Target, 16S rRNA (uracil(1498)-N(3))-methyltransferase from Eubacteriales, possibly a single domain: MLTDNEFQHIMSIQKNFIDCNIKFYKIGDNISYDLISISNSNKKFKLDVDRRTRSIALNKIKIQNRLDIPLIRVDINSPPHINLDGTKTSRNNIHIYKEGYDLKWAMNLEGFHSIYFKNTNIFNNLFIDFCKYCNIDISKLNNFQGVI

Starting binder, a nanobody: QVQLVETGGGLVQTGGSLRLSCKASGRNVRIHEMGWFRQAPGKERDFVAKIITEDGETTYADSVKGRFTISRDNASNMVYLLMNNLKPEDTAVYYCAATTPFDVPLSPDEIFPYWGQGTQVTVSS

Here is the predicted structure of the unmutated complex.
């Protein structure tokens, strides 16, 4: 269980891919990438990408940064989330860790977070934006072009 | 932890100018938005101006539009409020406020979880 201060600190540290030769997965696949912090006792993180879907036209994407517990998850073209206060998100939403709430609180990507997440229906753009948002360095990835 | 410290307050005559500064400090602090609020004696805290870090978009209260300018130096995590053509009704304690990209607002009207201690601005007639 993280305190809010611990969470803010963890999100501020740079995370690097352990293996810079990553594979890009197709619609229908899922994978986790192993990450390590450069400044925090070699703390290990995961970046999860889930593109499993019942329909290719739906373009459903889930992307998550985690320790043992989830830290940040972005859901694209997914069922809306209902928060504890009864509010309902759009189908493009972001879940952020909060002490006492785990990842149960979600917000619309179209609001506050729209400046961080642009063209979210294009997987490469979402991947780049999510990594930047979570302080994950992609500059050393081999075979990654960051296009279309 | 985000810590905010305001400077630049003081006494000025009507029609004068002041520049307030606010420094956001903390190791590896990432700021989404910073703003200025003010509170006159016996009154509620009022919004003055805010600026979004990523795109520099600014918002002003109607009462200060055209007279006040908010700006930010992203490299130093400083925000500034240039106050021109000051009036006696601008007399207040001015507070700096901020939020990070990772804050979860649990109150409908409160999007700024971090506040400075305030700096006094007094405009004499």
């Amino acid at each position: 269980m993280l305190t809010d201060n611990e969470f803010q600190h963890i999100m501020s540290i740079q995370k690097n891919f352990i293996d810079c030769n990553i594979k890009f997965y197709k619609i229908g696949d899922n994978i986790s990438y192993d990450l390590i912090s450069i400044s925090n006792s070699n703390k290990k993180f995961k970046l999860d990408v889930d593109r499993r879907t019942r329909s290719i036209a739906l373009n459903k994407i889930k992307i998550q940064n985690r320790l043992d517990i989830p830290l940040i998850r972005v859901d694209i073209n997914s069922p809306p989330h209902i928060n504890l206060d009864g509010t309902k998100t759009s189908r493009n939403n972001i879940h952020i860790y909060k002490e006492g709430y785990d990842l149960k609180w979600a917000m619309n990507l179209e609001g506050f977070h729209s400046i961080y997440f642009k063209n979210t229906n294009i997987f490469n753009n979402l991947f780049i934006d999510f990594c930047k948002y979570c302080n994950i360095d992609i500059s050393k990835l081999n075979n990654f072009q960051g296009v279309i | 932890q985000v810590q905010l410290v305001e400077t630049g307050g003081g006494l000025v005559q009507t029609g004068g100018s002041l520049r307030l500064s606010c420094k956001a400090s903390g190791r590896n602090v990432r700021i989404h938005e910073m703003g200025w609020f003010r509170q006159a004696p016996g009154k509620e805290r009022d919004f003055v101006a805010k600026i979004i870090t990523e795109d520099g978009e600014t918002t002003y209260a109607d009462s200060v539009k055209g007279r006040f300018t908010i700006s930010r130096d992203n490299a130093s995590n400083m925000v500034y409020l240039l106050m021109n053509n000051l009036k006696p009704e601008d007399t207040a304690v001015y507070y700096c406020a901020a939020t990070t990209p990772f804050d979860v607002p649990l109150s409908p009207d409160e999007i700024f979880p971090y506040w400075g201690q305030g700096t006094q601005v007094t405009v004499s007639s």

The binder's CDR3 loop lies against target helix residues Phe7, Gln8, Met11 and Tyr133 and strand residues Ile96 and Trp105. CDR1 and CDR2 meet the target around Phe112, Ile115, Tyr116 and Lys132. Numbering runs sequentially along each chain, without an antibody scheme. Every structure here is predicted, and every outcome is computed from those structures, not measured.

## Trial 1

Problem: Is the binder with p.Arg30Lys and p.Phe102Val predicted to be weaker or stronger?

Solution: Much weaker. In the parent sequence (the best design so far), binder Phe102 rests against target Phe7, Met11 and Tyr133, while binder Arg30 hydrogen-bonds to the backbone of target Lys132 and Tyr133. The variant cannot be placed reliably. Valine may be too small for that hydrophobic patch, but either mutation could be responsible.

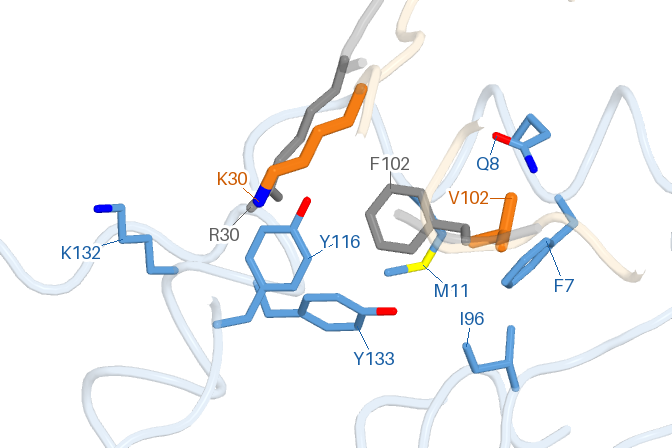
Binder p.Phe102Val and p.Arg30Lys overlaid on the parent pose, with old side chains gray, new ones orange, and target residues including Phe7, Lys132 and Tyr133 blue. The close-ups each come from a single predicted structure, whose polar contacts are dashed; a bond that most other predictions lack is treated as absent in the text.

## Trial 2

Problem: Does p.Phe102Glu make this a better binder in the model?

Solution: No, a far worse one. No dependable binding position emerges. This lone mutation shows that binder Phe102 matters, probably because its ring suits the nonpolar surface of target Phe7, Met11 and Tyr133, where burying a charge is costly.

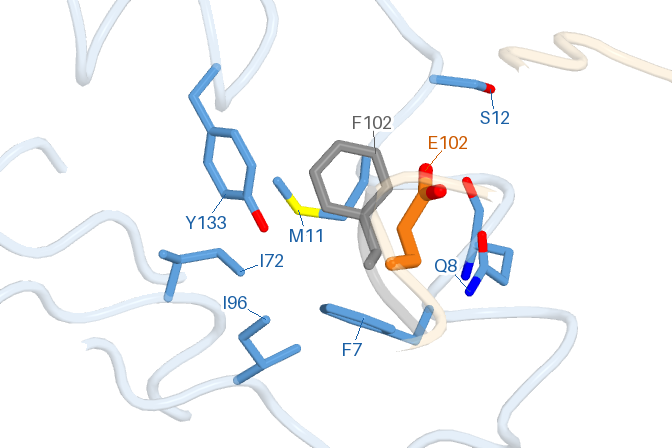
Binder p.Phe102Glu overlaid on the parent pose, near target Phe7, Met11 and Tyr133.

## Trial 3

Problem: Say what p.Leu106Met does to the predicted interaction with the target.

Solution: Nothing notable; the interaction holds, and the parent sequence stays. Binder Met106 keeps leucine's contacts with target Lys98 and Tyr101 but loses Trp105, and binder Pro101 stops packing against target Tyr133. A similarly sized hydrophobic side chain seems adequate here.

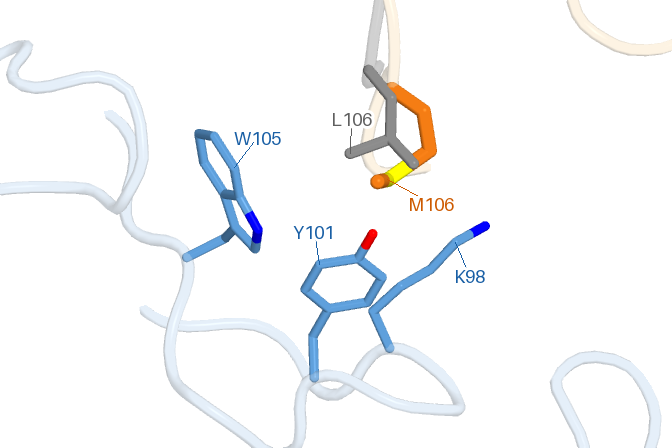
Binder p.Leu106Met beside target Lys98, Tyr101 and Trp105.

## Trial 4

Problem: Give me a call on p.Asn28Lys with p.Pro101His: keep, cut, or indifferent?

Solution: Cut; predicted binding worsens. Binder His101 adds a hydrogen bond to target Tyr116 but lacks the one from proline's backbone to target His113. Binder position 28 trades packing against target Ser12 for a backbone hydrogen bond. New contacts with target Asn135 and Ile72 do not compensate. Proline's rigidity may help shape CDR3, though neither mutation is tested alone.

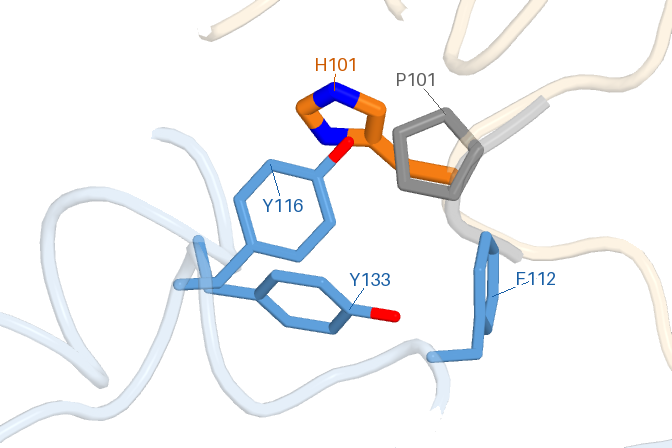
Binder p.Pro101His beside target Phe112, Tyr116 and Tyr133.

## Trial 5

Problem: Tell me whether p.Phe102Trp affects modelled binding.

Solution: It doesn't appear to, so the parent sequence stays. Binder Trp102 still touches target Phe7, Met11 and Tyr133, reaches Gln8 and Ser12 too, and hydrogen-bonds to the Tyr133 backbone. Either aromatic side chain apparently covers the patch, and the extra contacts bring no clear gain.

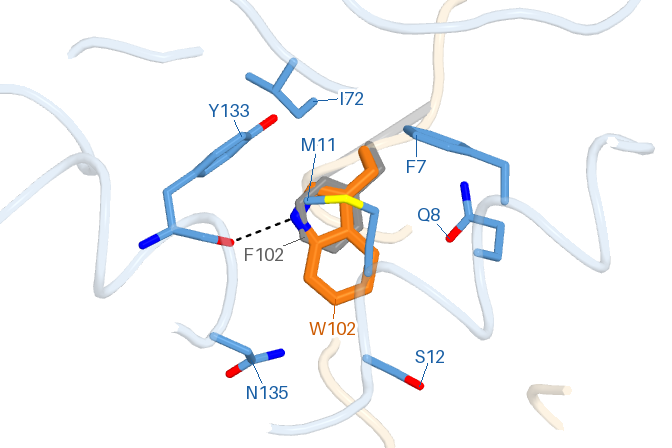
Binder p.Phe102Trp among target Phe7, Gln8, Met11, Ser12 and Tyr133.

## Trial 6

Problem: Consider p.Phe102Leu with p.Tyr114Phe. Does the pair raise, lower, or preserve predicted binding?

Solution: Lowers it greatly, leaving the pose uncertain. Binder Tyr114 only grazes target Gln8 in the parent sequence, so suspicion falls on binder position 102. Leucine is hydrophobic, but may not replace a flat ring against target Phe7 and Tyr133.

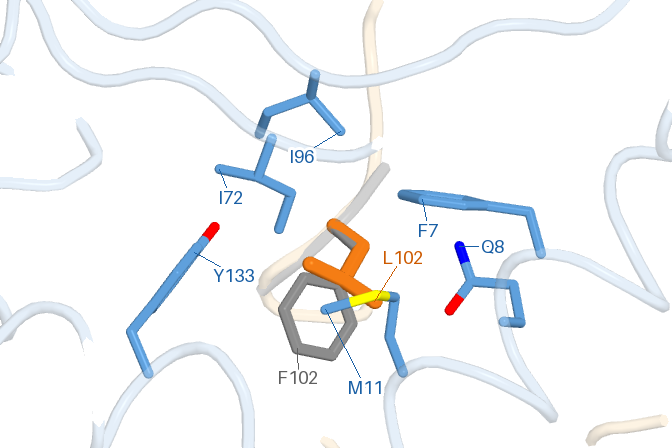
Binder p.Phe102Leu near target Phe7, Met11 and Tyr133.

## Trial 7

Problem: Weaker or stronger in prediction: the binder with p.Phe102Leu and p.Pro105Ile?

Solution: Much weaker, with no trustworthy placement. Binder Pro105 only brushes target Trp105 and Met107, although replacing it could loosen the loop. Binder Leu102, shared with the previous trial, is the simpler explanation, but remains unproven.

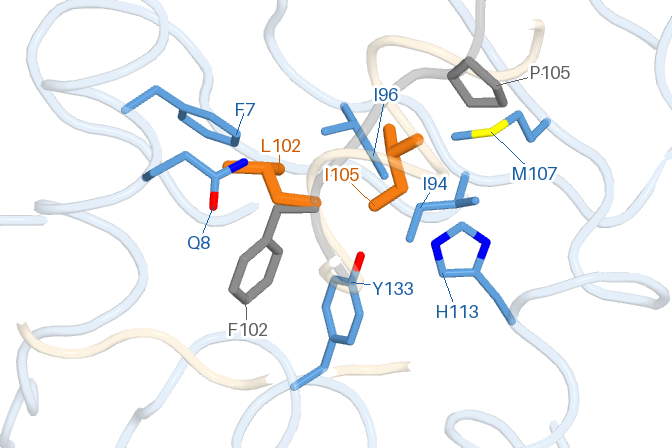
Binder p.Phe102Leu and p.Pro105Ile overlaid on the parent pose, near target Phe7, Met107 and Tyr133.

## Trial 8

Problem: Are p.Arg30Lys, p.Pro101Lys, p.Phe102Val and p.Val104Phe together expected to make a better binder?

Solution: No, a far worse one. The set repeats the mutations of trial 1, removes binder Pro101, and enlarges binder Val104, which sits against target Ile96 and Trp105. The new contacts cannot be modelled reliably, and no single mutation can take the blame.

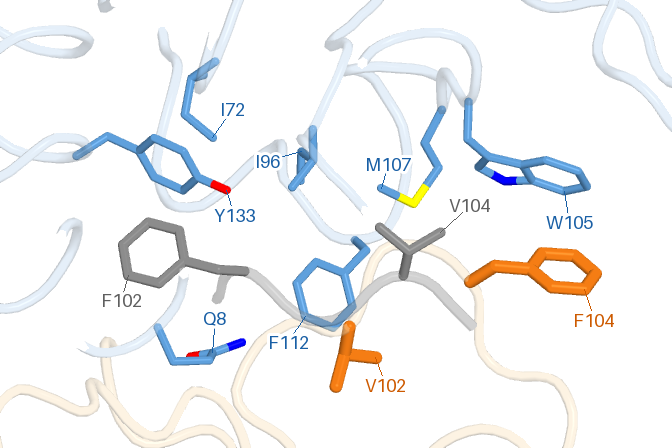
Binder p.Val104Phe and p.Phe102Val overlaid on the parent pose, near target Ile96, Trp105 and Tyr133.

## Trial 9

Problem: Say what p.His32Phe and p.Asp55Tyr do to the computed interaction.

Solution: They loosen it. Binder Phe32 still lies against target Phe112, Ile115 and Tyr116, but cannot make histidine's hydrogen bond to Tyr116. Binder Tyr55 gains packing against target Ile115 as binder Glu54 loses it. The missing hydrogen bond is a plausible cause, though the pair leaves this open.

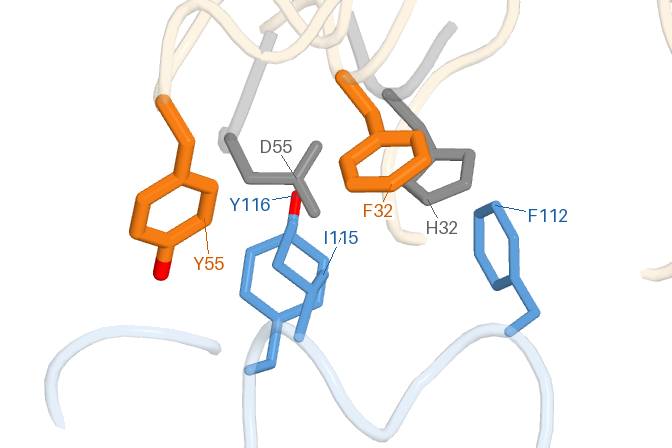
Binder p.His32Phe and p.Asp55Tyr beside target Phe112, Ile115 and Tyr116.

## Trial 10

Problem: Give me a call on p.Thr100Leu with p.Leu106Ala: keep, cut, or indifferent?

Solution: Cut; modelled binding worsens, and the variant's position is unclear. Leucine's side chain cannot reproduce the hydrogen bond from binder Thr100 to target Gln8. Alanine is probably too short to match binder Leu106 against target Lys98, Tyr101 and Trp105. Either loss could matter.

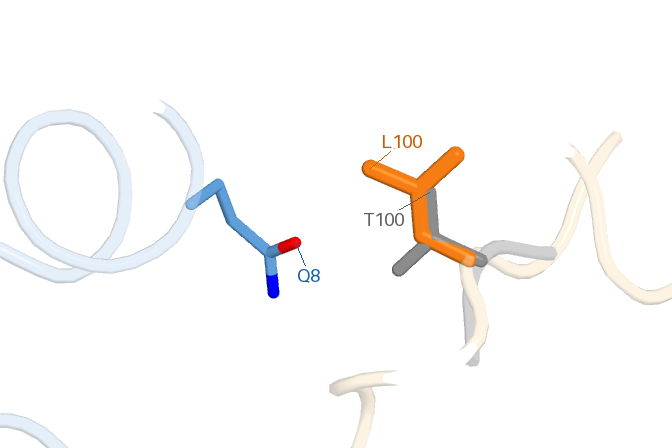
Binder p.Thr100Leu near target Gln8.

## Trial 11

Problem: Tell me whether combining p.Ile52Leu, p.Phe102Asn, p.Leu106Ile and p.Tyr114Gln affects predicted binding.

Solution: It seems to: predicted binding weakens sharply, and no credible pose remains. Binder Ile52 and Tyr114 hardly meet the target in the parent sequence, and position 106 stays hydrophobic. Putting small, polar asparagine in place of the ring facing target Phe7, Met11 and Tyr133 is the likeliest cause.

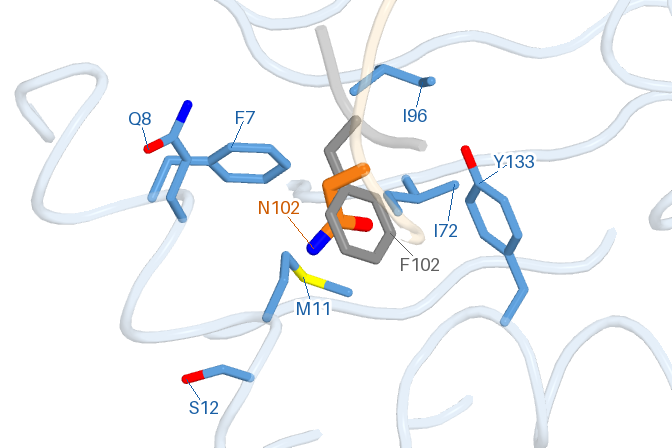
Binder p.Phe102Asn near target Phe7, Met11 and Tyr133.

## Trial 12

Problem: Consider p.Asp103Ser with p.Ile111Tyr. Does the pair raise, lower, or preserve computed binding?

Solution: Raises it, and both mutations enter the parent sequence. Binder Tyr111 reaches target Phe112, whereas isoleucine makes no lasting contact. Binder Ser103 gives up aspartate's hydrogen bond to target Gln8, while the backbone of binder Phe102 gains one. The new aromatic packing may drive the gain, but this trial cannot separate the mutations.

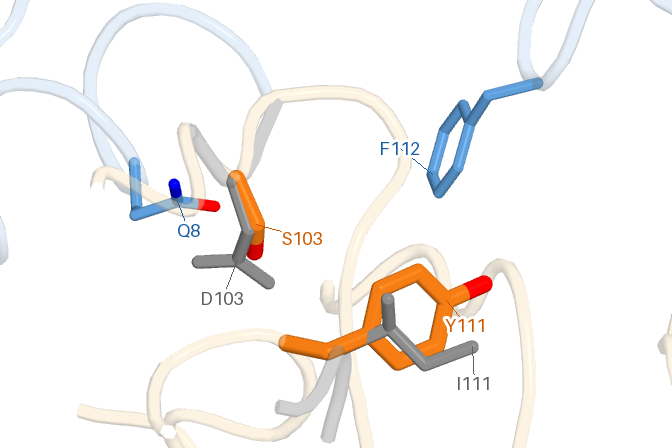
Binder p.Asp103Ser and p.Ile111Tyr with target Gln8 and Phe112.

## Trial 13

Problem: Is the binder with p.Thr99Ile predicted to be weaker or stronger?

Solution: Stronger, so the mutation joins the parent sequence. Binder Thr99 only skims target Phe112, while Ile99 packs against it, and binder Pro105 now settles against target Met107. A larger, wholly nonpolar side chain probably suits the Phe112 ring better than threonine does.

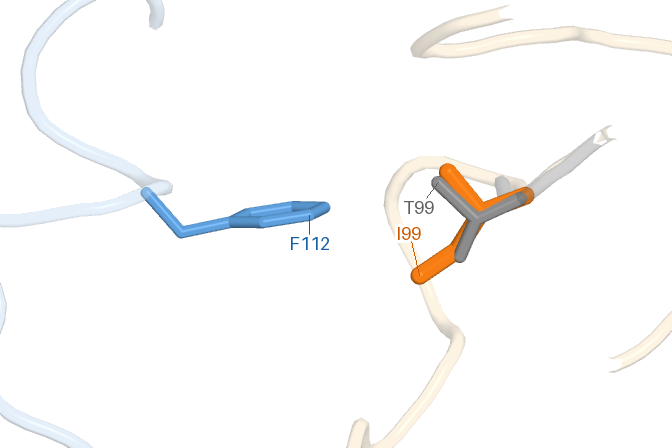
Binder p.Thr99Ile beside target Phe112.

## Trial 14

Problem: Do p.Asn28Gly, p.Thr53Met, p.Glu54Leu and p.Glu57Asp make a better binder in the model?

Solution: Yes, they do, and all pass into the parent sequence. Binder Leu54 touches target Ile115, as glutamate does, and may be a better match for that hydrophobic partner. Binder Gly28 loses asparagine's packing and backbone hydrogen bond with target Ser12, while binder positions 53 and 57 make no consistent contact before or after. The contacts alone do not explain the gain.

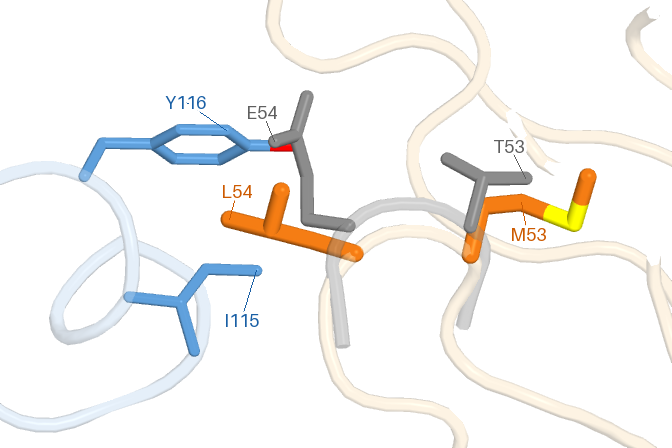
Binder p.Glu54Leu and p.Thr53Met near target Ile115 and Tyr116.

## Trial 15

Problem: Say what p.Ser103Asp does to the predicted interaction.

Solution: Nothing notable; it holds, and the parent sequence keeps serine. Binder Asp103 regains its hydrogen bond to target Gln8 as the backbone of binder Phe102 loses its own, apparently an even trade. This reversal suggests that binder Tyr111 accounts for the gain in trial 12.

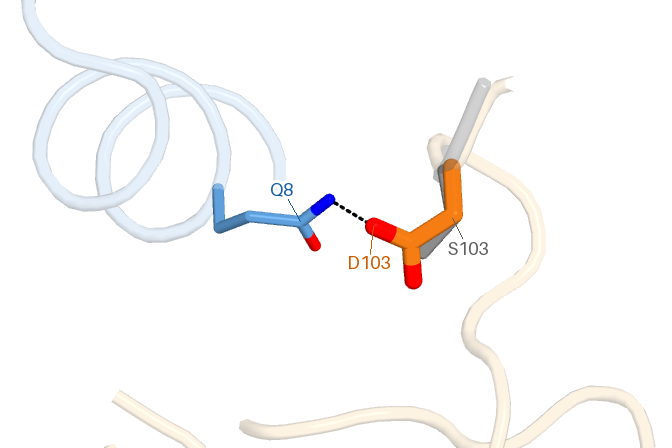
Binder p.Ser103Asp beside target Gln8.

## What this target wants

The best design comes from trial 14 and carries p.Asn28Gly, p.Thr53Met, p.Glu54Leu, p.Glu57Asp, p.Thr99Ile, p.Asp103Ser and p.Ile111Tyr. Its interface is confidently modelled, and its predicted binding is far better than the starting binder's.

Final binder: QVQLVETGGGLVQTGGSLRLSCKASGRGVRIHEMGWFRQAPGKERDFVAKIIMLDGDTTYADSVKGRFTISRDNASNMVYLLMNNLKPEDTAVYYCAAITPFSVPLSPDEYFPYWGQGTQVTVSS

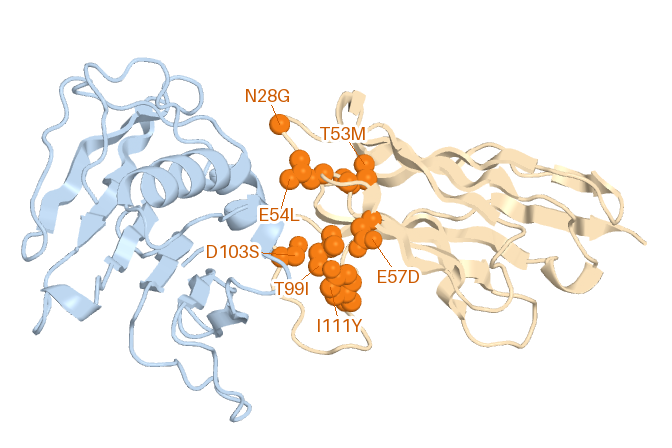
The whole final complex, with the target pale blue, the binder pale orange, and side chains that differ from the start as orange spheres.

Above all, the predictions favor an aromatic residue, phenylalanine or tryptophan, at binder position 102 against target Phe7, Met11 and Tyr133. They also favor hydrophobic cover for target Phe112, from binder Ile99 and probably Tyr111, and perhaps for target Ile115, from binder Leu54.

With less certainty, they favor keeping the hydrogen bonds from binder His32 to target Tyr116, binder Thr100 to target Gln8, binder Arg30 to the target Tyr133 backbone, and the binder Pro101 backbone to target His113 and Tyr133. Binder Val104 and Leu106 supply nonpolar packing around target Trp105. Binder position 106 also accepts methionine, and 103 takes serine or aspartate.

The clearest thing to avoid is a non-aromatic residue at binder position 102, since every variant tried with one is predicted to bind far worse.